# Varying a nanobody against RNA methyltransferase G

The target is ribosomal RNA small subunit methyltransferase G from Betaproteobacteria. The site considered here spans strands, adjoining loops and part of a helix, with both charged and nonpolar residues.

Target sequence: MGLQLSPQALEQLGLLLQLLAKWNRVHNLTSLAESRWVSHHLLDSLSIVSILPDGRLIDVGSGGGFPGLPVAIAEPNREIVLLDSSHKKTAFLRQAVAELGLANVAVETARSESYRPEAAFDVVVSRAFSDLKSFLTLAGHLCREGGTLLAMKGAMPRGELDELPPGAVRQTVQLEVPMIDAQRHAVFLNPPAARIG

Starting nanobody (VHH) sequence: QVQLVESGGALVQPGGSLRLSCAASGFTHRTYFMRWYRQAPGKEREWVAGINLDNGLVKYEDSVKGRFTISRDDARNTVYLQMNSLKPEDTAVYYCAKGGMHLYSSDYAYWGQGTQVTVSS

Folding the sequences together gives this model.
């Protein structure tokens, strides 16, 4: 996949999987079988690293930290916020950040639609939303004017794309994810027009 | 409105110590990252140290590791830079900053006015 990871990053990814295994026994952080974690959590998350725009990133609905934690490990100079509304999931995320020593990552427990950061983000990423319209509606305000929302999808989401207002979709990129035999896509969206009172 | 005010800069002899303060004022916002930068005469502004206010993790530029310590006092909304074993090459205006794209970038949304540190015999 052309991505070069430092020895430290590889060690951190391994530790992340160890932590996930430990916590998942109690808290059901992911329903995915452990045999699929390398391909469907790590490699899937890392597949977007080379196409991410520069800037501050928020992972909305981060869950077990995907894609946010692998991105943070691969890009230690990028400021990242992991957002999830579940206290159990954010407790895991805080533990993972501490044990992995990720100085570039902060964790926030909140619903995306209610979260009001001091400054909007350059990149809003998610793997958690059921559809693109919900992603724009509930997380679009987190993205600065001129920024990017990036939705990680499996198959081409034709129906969802058709429901979006004109100009919302910037592009769709097919991802090459090793060890995954299904199609994977990243959908780049423009933030909604500013809502100024 | 968030304001950052640096203080504590002084003239000190080589080997001396100083503690710089960065006081944040305004209403409470969730600030996750605070950093110290410095700019020597005729040089570009360079990153010195950073603290993640969410979890307490810190990072230092290699030339200051072991000599400088970044810390915080949440009750006073203040971040500190304890500078020990000061050298003439530490002479610079020191700035605190919050926000931005990268740990090493000078492109931050908020900067203080700076405080002068001079290390000279």
């Amino acid at each position: 996949m052309g991505l070069q990871l430092s020895p430290q990053a590889l060690e951190q990814l391994g530790l992340l999987l160890q932590l996930l295994a430990k916590w998942n026994r109690v808290h059901n952080l992911t329903s995915l079988a452990e045999s699929r974690w390398v391909s469907h959590h790590l490699l899937d998350s890392l597949s977007i690293v080379s196409i991410l725009p520069d800037g501050r990133l928020i992972d909305v609905g981060s869950g077990g930290g995907f894609p946010g934690l692998p991105v943070a490990i691969a890009e230690p100079n990028r400021e990242i916020v992991l957002l999830d509304s579940s206290h159990k999931k954010t407790a895991f995320l805080r533990q993972a950040v501490a044990e992995l020593g990720l100085a570039n990552v902060a964790v926030e427990t909140a619903r995306s639609e209610s979260y009001r950061p001091e400054a909007a983000f350059d990149v809003v990423v998610s793997r958690a939303f059921s559809d693109l319209k919900s992603f724009l509606t509930l997380a679009g305000h987190l993205c600065r004017e001129g920024g990017t929302l990036l939705a990680m999808k499996g198959a081409m989401p034709r129906g969802e794309l058709d429901e979006l207002p004109p100009g919302a979709v910037r592009q769709t990129v097919q991802l090459e994810v090793p060890m995954i035999d299904a199609q994977r896509h990243a959908v780049f969206l423009n933030p909604p027009a500013a809502r100024i009172g | 409105q968030v304001q950052l005010v640096e203080s504590g800069g002084a003239l000190v002899q080589p080997g001396g110590s100083l503690r710089l303060s960065c006081a944040a004022s305004g209403f409470t916002h969730r600030t996750y990252f605070m950093r110290w930068y410095r700019q020597a005469p005729g040089k570009e502004r360079e990153w010195v140290a950073g603290i993640n206010l969410d979890n307490g993790l810190v990072k230092y530029e290699d030339s200051v590791k072991g000599r400088f310590t970044i810390s915080r006092d949440d009750a006073r909304n203040t971040v500190y830079l304890q500078m020990n074993s000061l050298k003439p090459e530490d002479t610079a205006v020191y700035y605190c900053a919050k926000g931005g794209m990268h740990l090493y970038s000078s492109d931050y949304a908020y900067w203080g006015q700076g405080t002068q540190v001079t290390v000279s015999s």

Residues are numbered sequentially along each chain, not by an antibody scheme, and CDR1 to CDR3 are the binder's recognition loops. All structures and binding changes here are computed predictions, not observations. Each design is made from, and compared with, the best so far, called the working design.

## 1. Asn52 to Gly

Changing Asn52 to Gly in CDR2 is predicted to reduce affinity. Neither version can be placed reliably on the target, so contacts cannot explain the result. The starting sequence remains the working design.

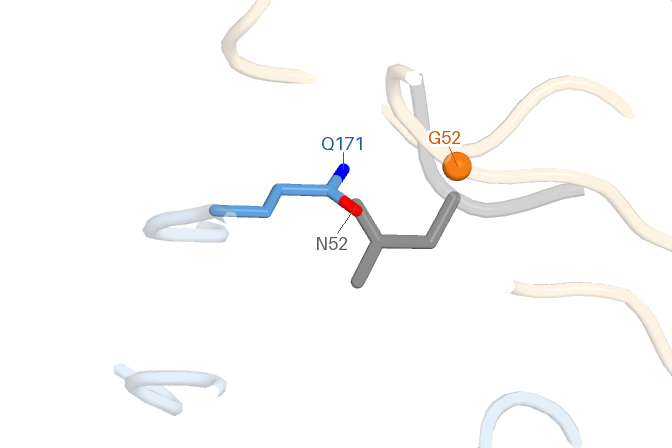
Asn52 to Gly near target Gln171, with the old binder laid onto the new pose, the old side chain gray, the new one orange and target residues blue. Throughout, dashed lines are the polar contacts of just the one model drawn; some don't hold up in repeat predictions, and the text doesn't count them.

## 2. Tyr110 to Trp

Here Tyr110 to Trp, in CDR3, raises predicted binding. The binder now takes a defined position, with Trp110 resting against target Glu118 and Ala119. The larger ring probably covers more of this loop. This becomes the working design.

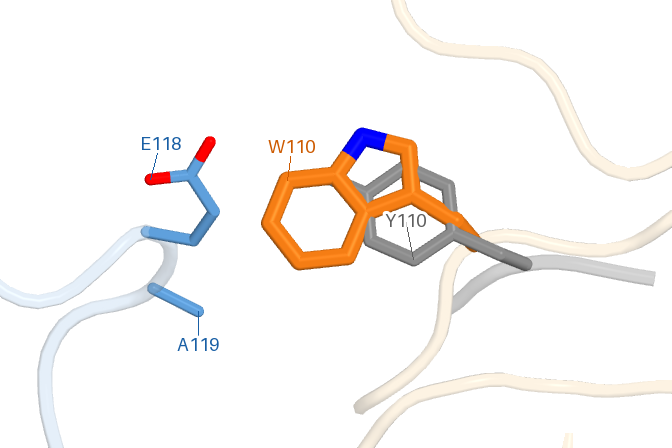
Tyr110 to Trp beside target Glu118 and Ala119.

## 3. Asn55 to Leu, His102 to Arg, Trp110 to Tyr

With Asn55 to Leu in CDR2, plus His102 to Arg and Trp110 to Tyr in CDR3, the modelled hold loosens greatly. Previously, Asn55 hydrogen-bonds to the backbone of target Val105, and His102 to target Asp54 and the Gly55 backbone. Afterward, no dependable pose remains. Giving up Trp110 probably contributes, but the three effects cannot be separated, and none of the changes is kept.

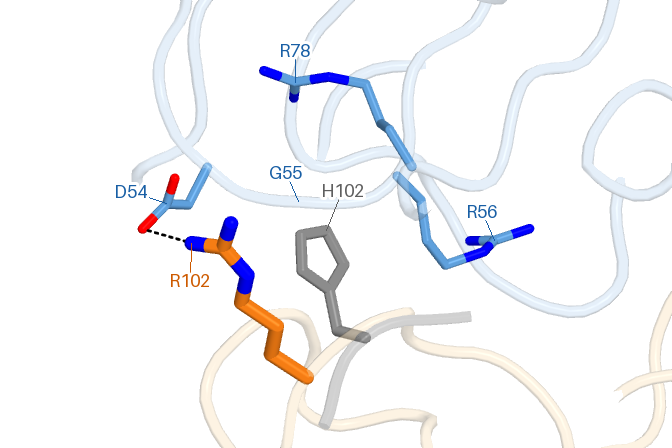
His102 to Arg with target Asp54, Gly55, Arg56 and Arg78.

## 4. Asp107 to Ser

The computed verdict on Asp107 to Ser, in CDR3, is strongly destabilizing for binding. Asp107 has no consistent partner on the target, yet the binder's placement becomes uncertain without it. Contacts do not explain this, though the aspartate may support the loop's shape. It stays.

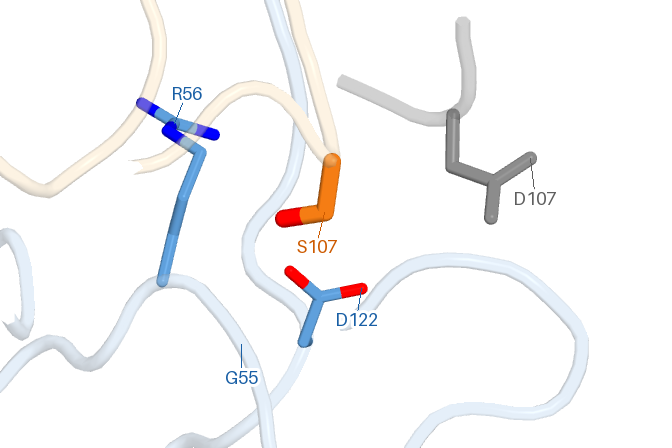
Asp107 to Ser, laid onto the earlier pose, near target Gly55, Arg56 and Asp122.

## 5. His29 to Arg, Tyr32 to Thr, Asn52 to Ile

With His29 to Arg and Tyr32 to Thr in CDR1, and Asn52 to Ile in CDR2, predicted engagement is far worse. In the working design, His29 lies against target Tyr115 and Glu118, Tyr32 hydrogen-bonds to target Glu108 and Tyr115, and Asn52 bonds to the target backbone at Ala103 and Val105. The variant has no clear pose and is set aside, with no single change identifiable as the cause.

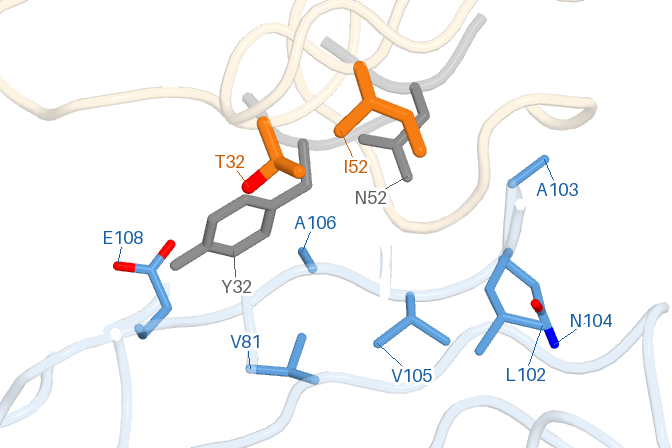
Asn52 to Ile and Tyr32 to Thr with target Val81, Ala103, Val105, Ala106 and Glu108.

## 6. Arg35 to Trp

The binder with Arg35 to Trp, in CDR1, is a much stronger predicted hit. Arginine only grazes target Glu79 despite their opposite charges, whereas tryptophan lies against it and donates a hydrogen bond. A rigid ring with an NH group seems to fit better.

Elsewhere, binder Asp54 gains a salt bridge to target Arg94, and binder Thr31 and Met101 meet target Glu118 and Asn77, respectively. Binder Thr28, Arg30 and Asn55 lose hydrogen bonds. Trp35 joins Trp110 in the working design.

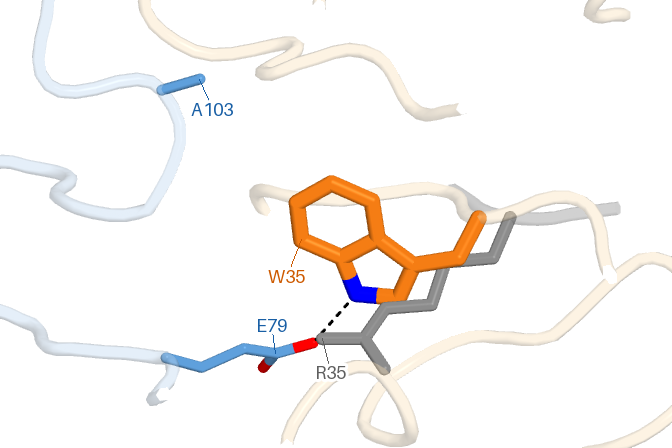
Arg35 to Trp beside target Glu79 and Ala103.

## 7. Asp54 to Gln

Changing binder Asp54 to Gln in CDR2 is predicted to reduce affinity. Glutamine keeps the contact with target Ala106 and the hydrogen bond to the Val107 backbone. Being neutral, it loses the salt bridge to target Arg94, a likely cost. Binder Met101 also leaves target Asn77. The working design is unchanged.

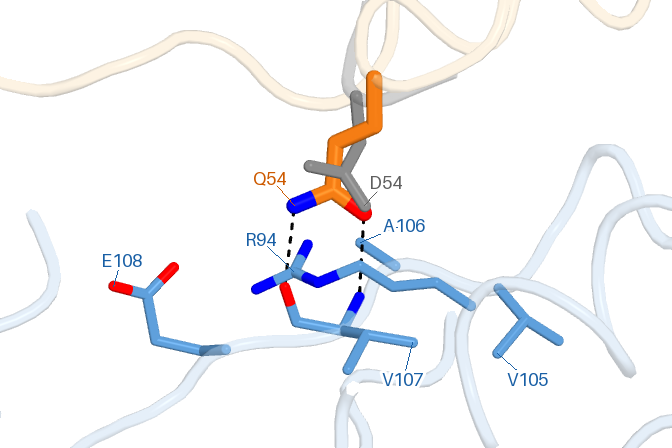
Asp54 to Gln with target Arg94, Ala106 and Val107.

## 8. Lys59 to Ser

Here Lys59 to Ser, in CDR2, sharply lowers computed binding. Lysine hydrogen-bonds to target Asn77 and the Pro76 backbone. Serine, apparently too short to reach them, only brushes target Ala103. Target Glu118 gains a salt bridge to binder Lys98 but loses its contact with binder Thr31. Lys59 stays.

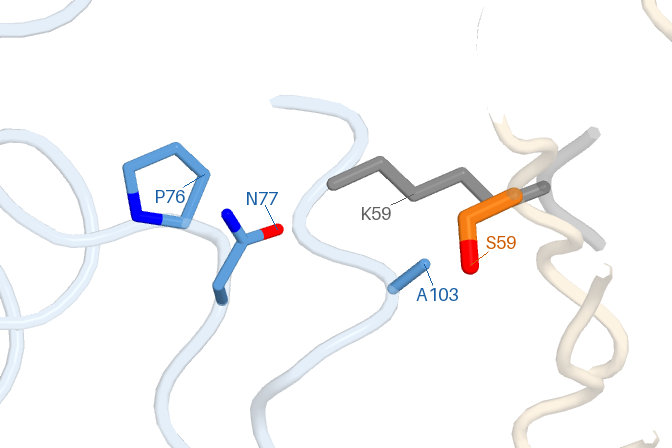
Lys59 to Ser with target Pro76, Asn77 and Ala103.

## 9. Phe33 to Asp

With Phe33 to Asp in CDR1, the predicted hold loosens greatly. The phenyl ring covers target Glu79, Asn104, Val105 and Ala106, while the variant has no reliable placement. Aspartate removes nonpolar surface and may be repelled by Glu79. Phe33 is retained.

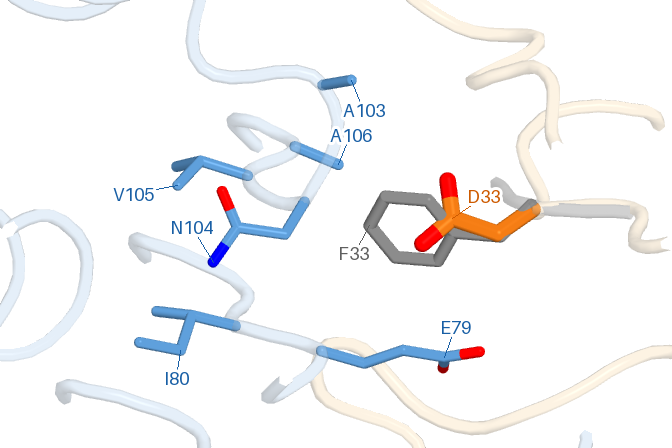
Phe33 to Asp, laid onto the earlier pose, with target Glu79, Asn104, Val105 and Ala106.

## 10. Thr28 to Lys, Asp54 to Gln, Tyr108 to Pro

Together, Thr28 to Lys in CDR1, Asp54 to Gln in CDR2 and Tyr108 to Pro in CDR3 are predicted to stabilize binding. Position 28 keeps its backbone hydrogen bond to target Glu118. Gln54 gives up the salt bridge to target Arg94 but adds packing against Val107. Neither residue at binder position 108 touches the target consistently.

Gln54 alone is unfavorable in design 7, so the gain appears to depend on one or both companions. The contacts do not show how, although proline may stiffen CDR3. All three changes are carried forward.

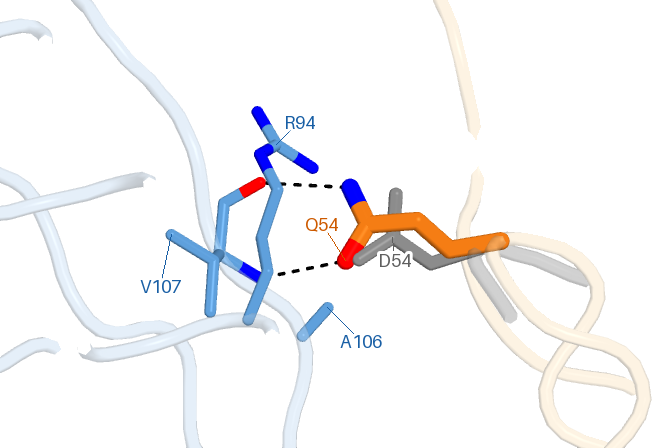
Asp54 to Gln beside target Arg94, Ala106 and Val107.

## 11. Thr31 to Val, Trp35 to Arg, Tyr104 to Ser

With Thr31 to Val and Trp35 to Arg in CDR1, and Tyr104 to Ser in CDR3, modelled engagement is far worse. The replaced residues contact target Glu118, Glu79 and Asn77, respectively, and without them the pose is uncertain. Design 6 makes losing Trp35 a plausible contributor, though the others may matter too. None of these changes is kept.

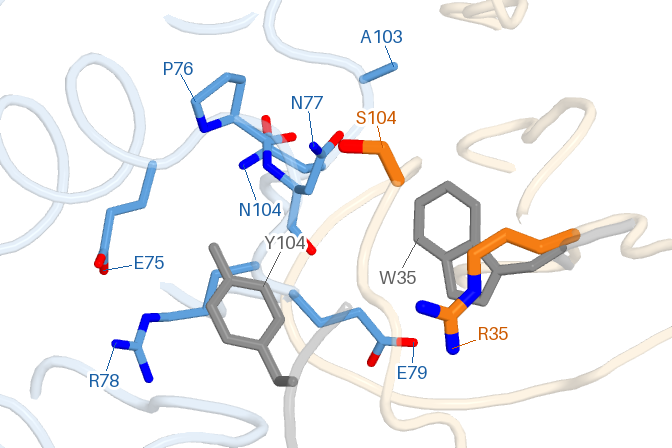
Trp35 to Arg and Tyr104 to Ser, laid onto the earlier pose, near target Asn77, Arg78 and Glu79.

## 12. Tyr32 to Met

The binder with Tyr32 to Met, in CDR1, is a much weaker predicted hit. Tyrosine sits against target Val81 and Ala106 while hydrogen-bonding to Glu108 and Tyr115. Methionine offers neither ring nor hydroxyl, which may explain why no convincing pose emerges. Tyr32 stays.

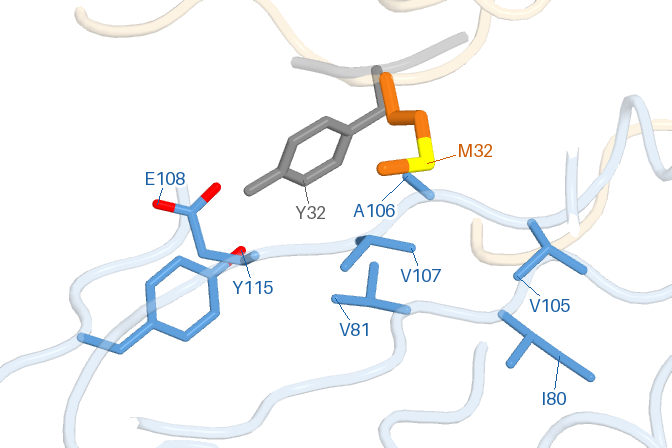
Tyr32 to Met, laid onto the earlier pose, with target Val81, Ala106, Glu108 and Tyr115.

## 13. Met101 to Ser

Changing Met101 to Ser in CDR3 is predicted to reduce affinity. Methionine stretches along target Asn77, Arg78 and Glu79, whereas serine only skims Gly55 and Asn77. Binder His102 gains contact with target Arg78, apparently too little to compensate. Met101 is retained.

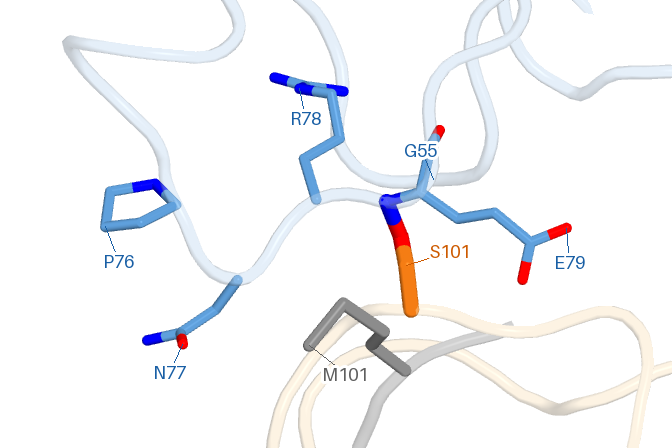
Met101 to Ser with target Gly55, Asn77, Arg78 and Glu79.

## 14. Asn52 to Thr

Here Asn52 to Thr, in CDR2, greatly lowers predicted binding. Asparagine touches target Ala103 and hydrogen-bonds to the Val105 backbone, while the threonine variant cannot be placed reliably. Together with the glycine result, this suggests that the amide's reach and geometry matter. Asn52 stays.

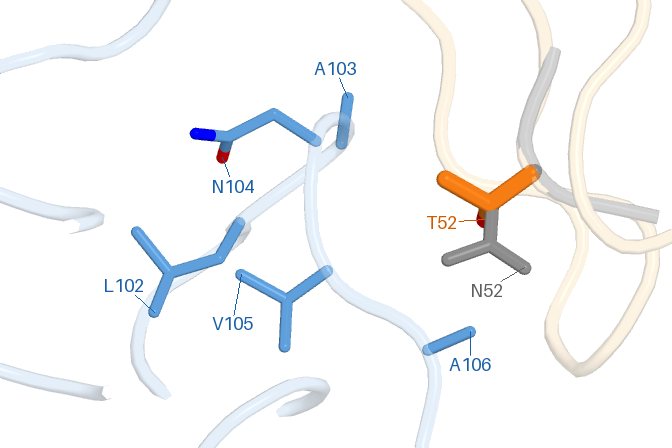
Asn52 to Thr beside target Ala103, Asn104 and Val105.

## 15. Leu57 to Tyr

With Leu57 to Tyr in CDR2, the computed hold loosens greatly. Leucine nestles against target Val97, Gly101, Leu102 and Ala103. Tyrosine reaches target Ala98 and bonds to its backbone but loses Val97 and Leu102. The new hydrogen bond seems a poor trade for that nonpolar fit, and Leu57 remains.

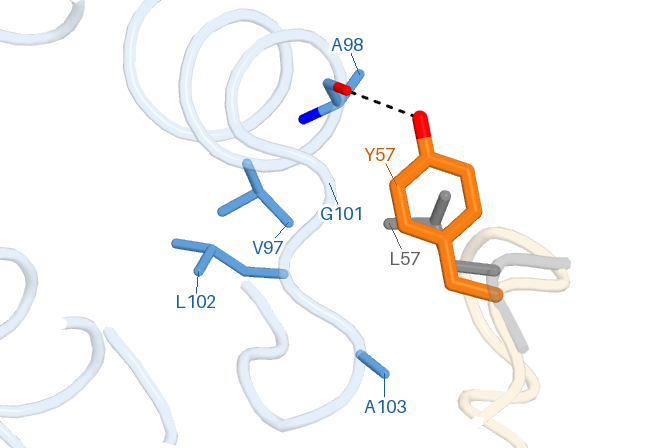
Leu57 to Tyr with target Val97, Ala98, Gly101, Leu102 and Ala103.

## 16. Arg30 to Gly

The computed verdict on Arg30 to Gly, in CDR1, is destabilizing for binding. A salt bridge to target Glu108 gives way to faint contact with target Arg56 and Tyr115, and binder His29 leaves target Pro117. Lost charge pairing and a floppier loop could both contribute. Arg30 stays.

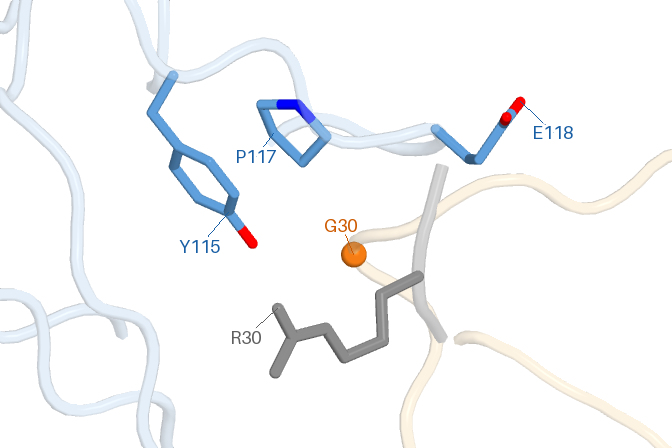
Arg30 to Gly, with the old binder laid onto the new pose, near target Tyr115, Pro117 and Glu118.

## 17. Tyr32 to Val

With Tyr32 to Val in CDR1, predicted engagement is far worse. Valine still meets target Ala106 but loses Val81 and the hydrogen bonds to Glu108 and Tyr115. Binder Thr31 also leaves target Glu118, and binder Trp35 loses its bond to target Glu79. As with methionine, nonpolar character alone seems insufficient, and Tyr32 is kept.

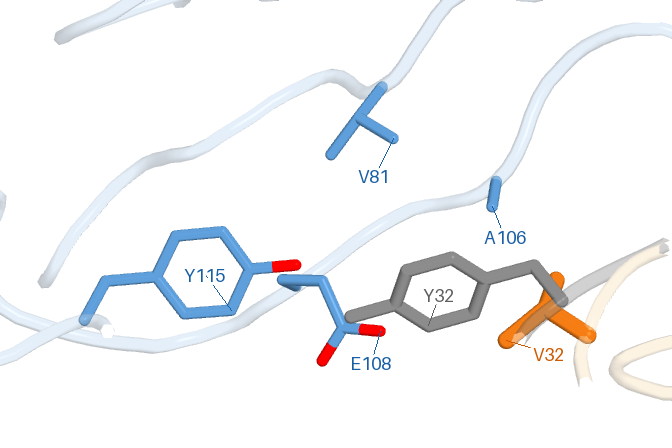
Tyr32 to Val with target Val81, Ala106, Glu108 and Tyr115.

## 18. Trp35 to Lys

The binder with Trp35 to Lys, in CDR1, is a much weaker predicted hit. A salt bridge replaces the ring's packing and hydrogen bond at target Glu79, and binder His102 gains contact with target Arg78. Both lysine and arginine trail tryptophan, suggesting that shape matters more here than opposite charge. Trp35 stays.

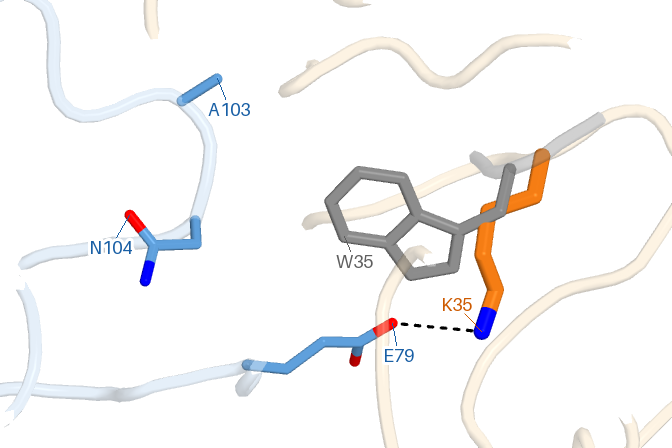
Trp35 to Lys with target Glu79, Ala103 and Asn104.

## The resulting binder

Design 10 is the best overall, carrying Thr28 to Lys, Arg35 to Trp, Asp54 to Gln, Tyr108 to Pro and Tyr110 to Trp. Its predicted binding is far better than that of the start, with moderate confidence in the modelled interface.

Final sequence: QVQLVESGGALVQPGGSLRLSCAASGFKHRTYFMWWYRQAPGKEREWVAGINLQNGLVKYEDSVKGRFTISRDDARNTVYLQMNSLKPEDTAVYYCAKGGMHLYSSDPAWWGQGTQVTVSS

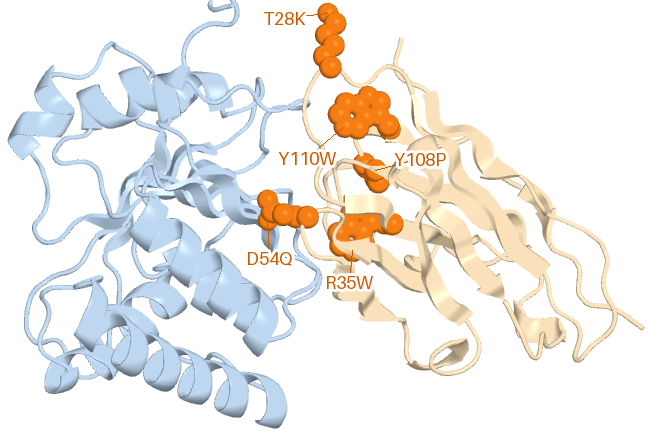
The whole final complex, with the target pale blue, the binder pale orange and side chains that differ from the start as orange spheres.

## What this target wants

The predictions favor aromatic side chains at key binder positions: Tyr32 bonding to target Glu108 and Tyr115, Phe33 across target Asn104 to Ala106, Trp35 on target Glu79, and Trp110 on target Glu118 and Ala119. Around them, they favor aliphatic Leu57 against target Val97 and Leu102, and long Met101 along target Asn77 to Glu79.

The preferred polar residues have suitable reach: Asn52 for the target backbone and Arg30 for target Glu108. Binder Lys59 and Asp107 also fare much better than serine, although neither is among the final modelled contacts. Gln54 is favored only in the combination with Lys28 and Pro108.

The predictions argue against shortening these side chains, enlarging Leu57 to tyrosine, or replacing the rings at binder positions 33 and 35 with charges. At positions 35 and 57, a new salt bridge or hydrogen bond does not appear to repay lost packing.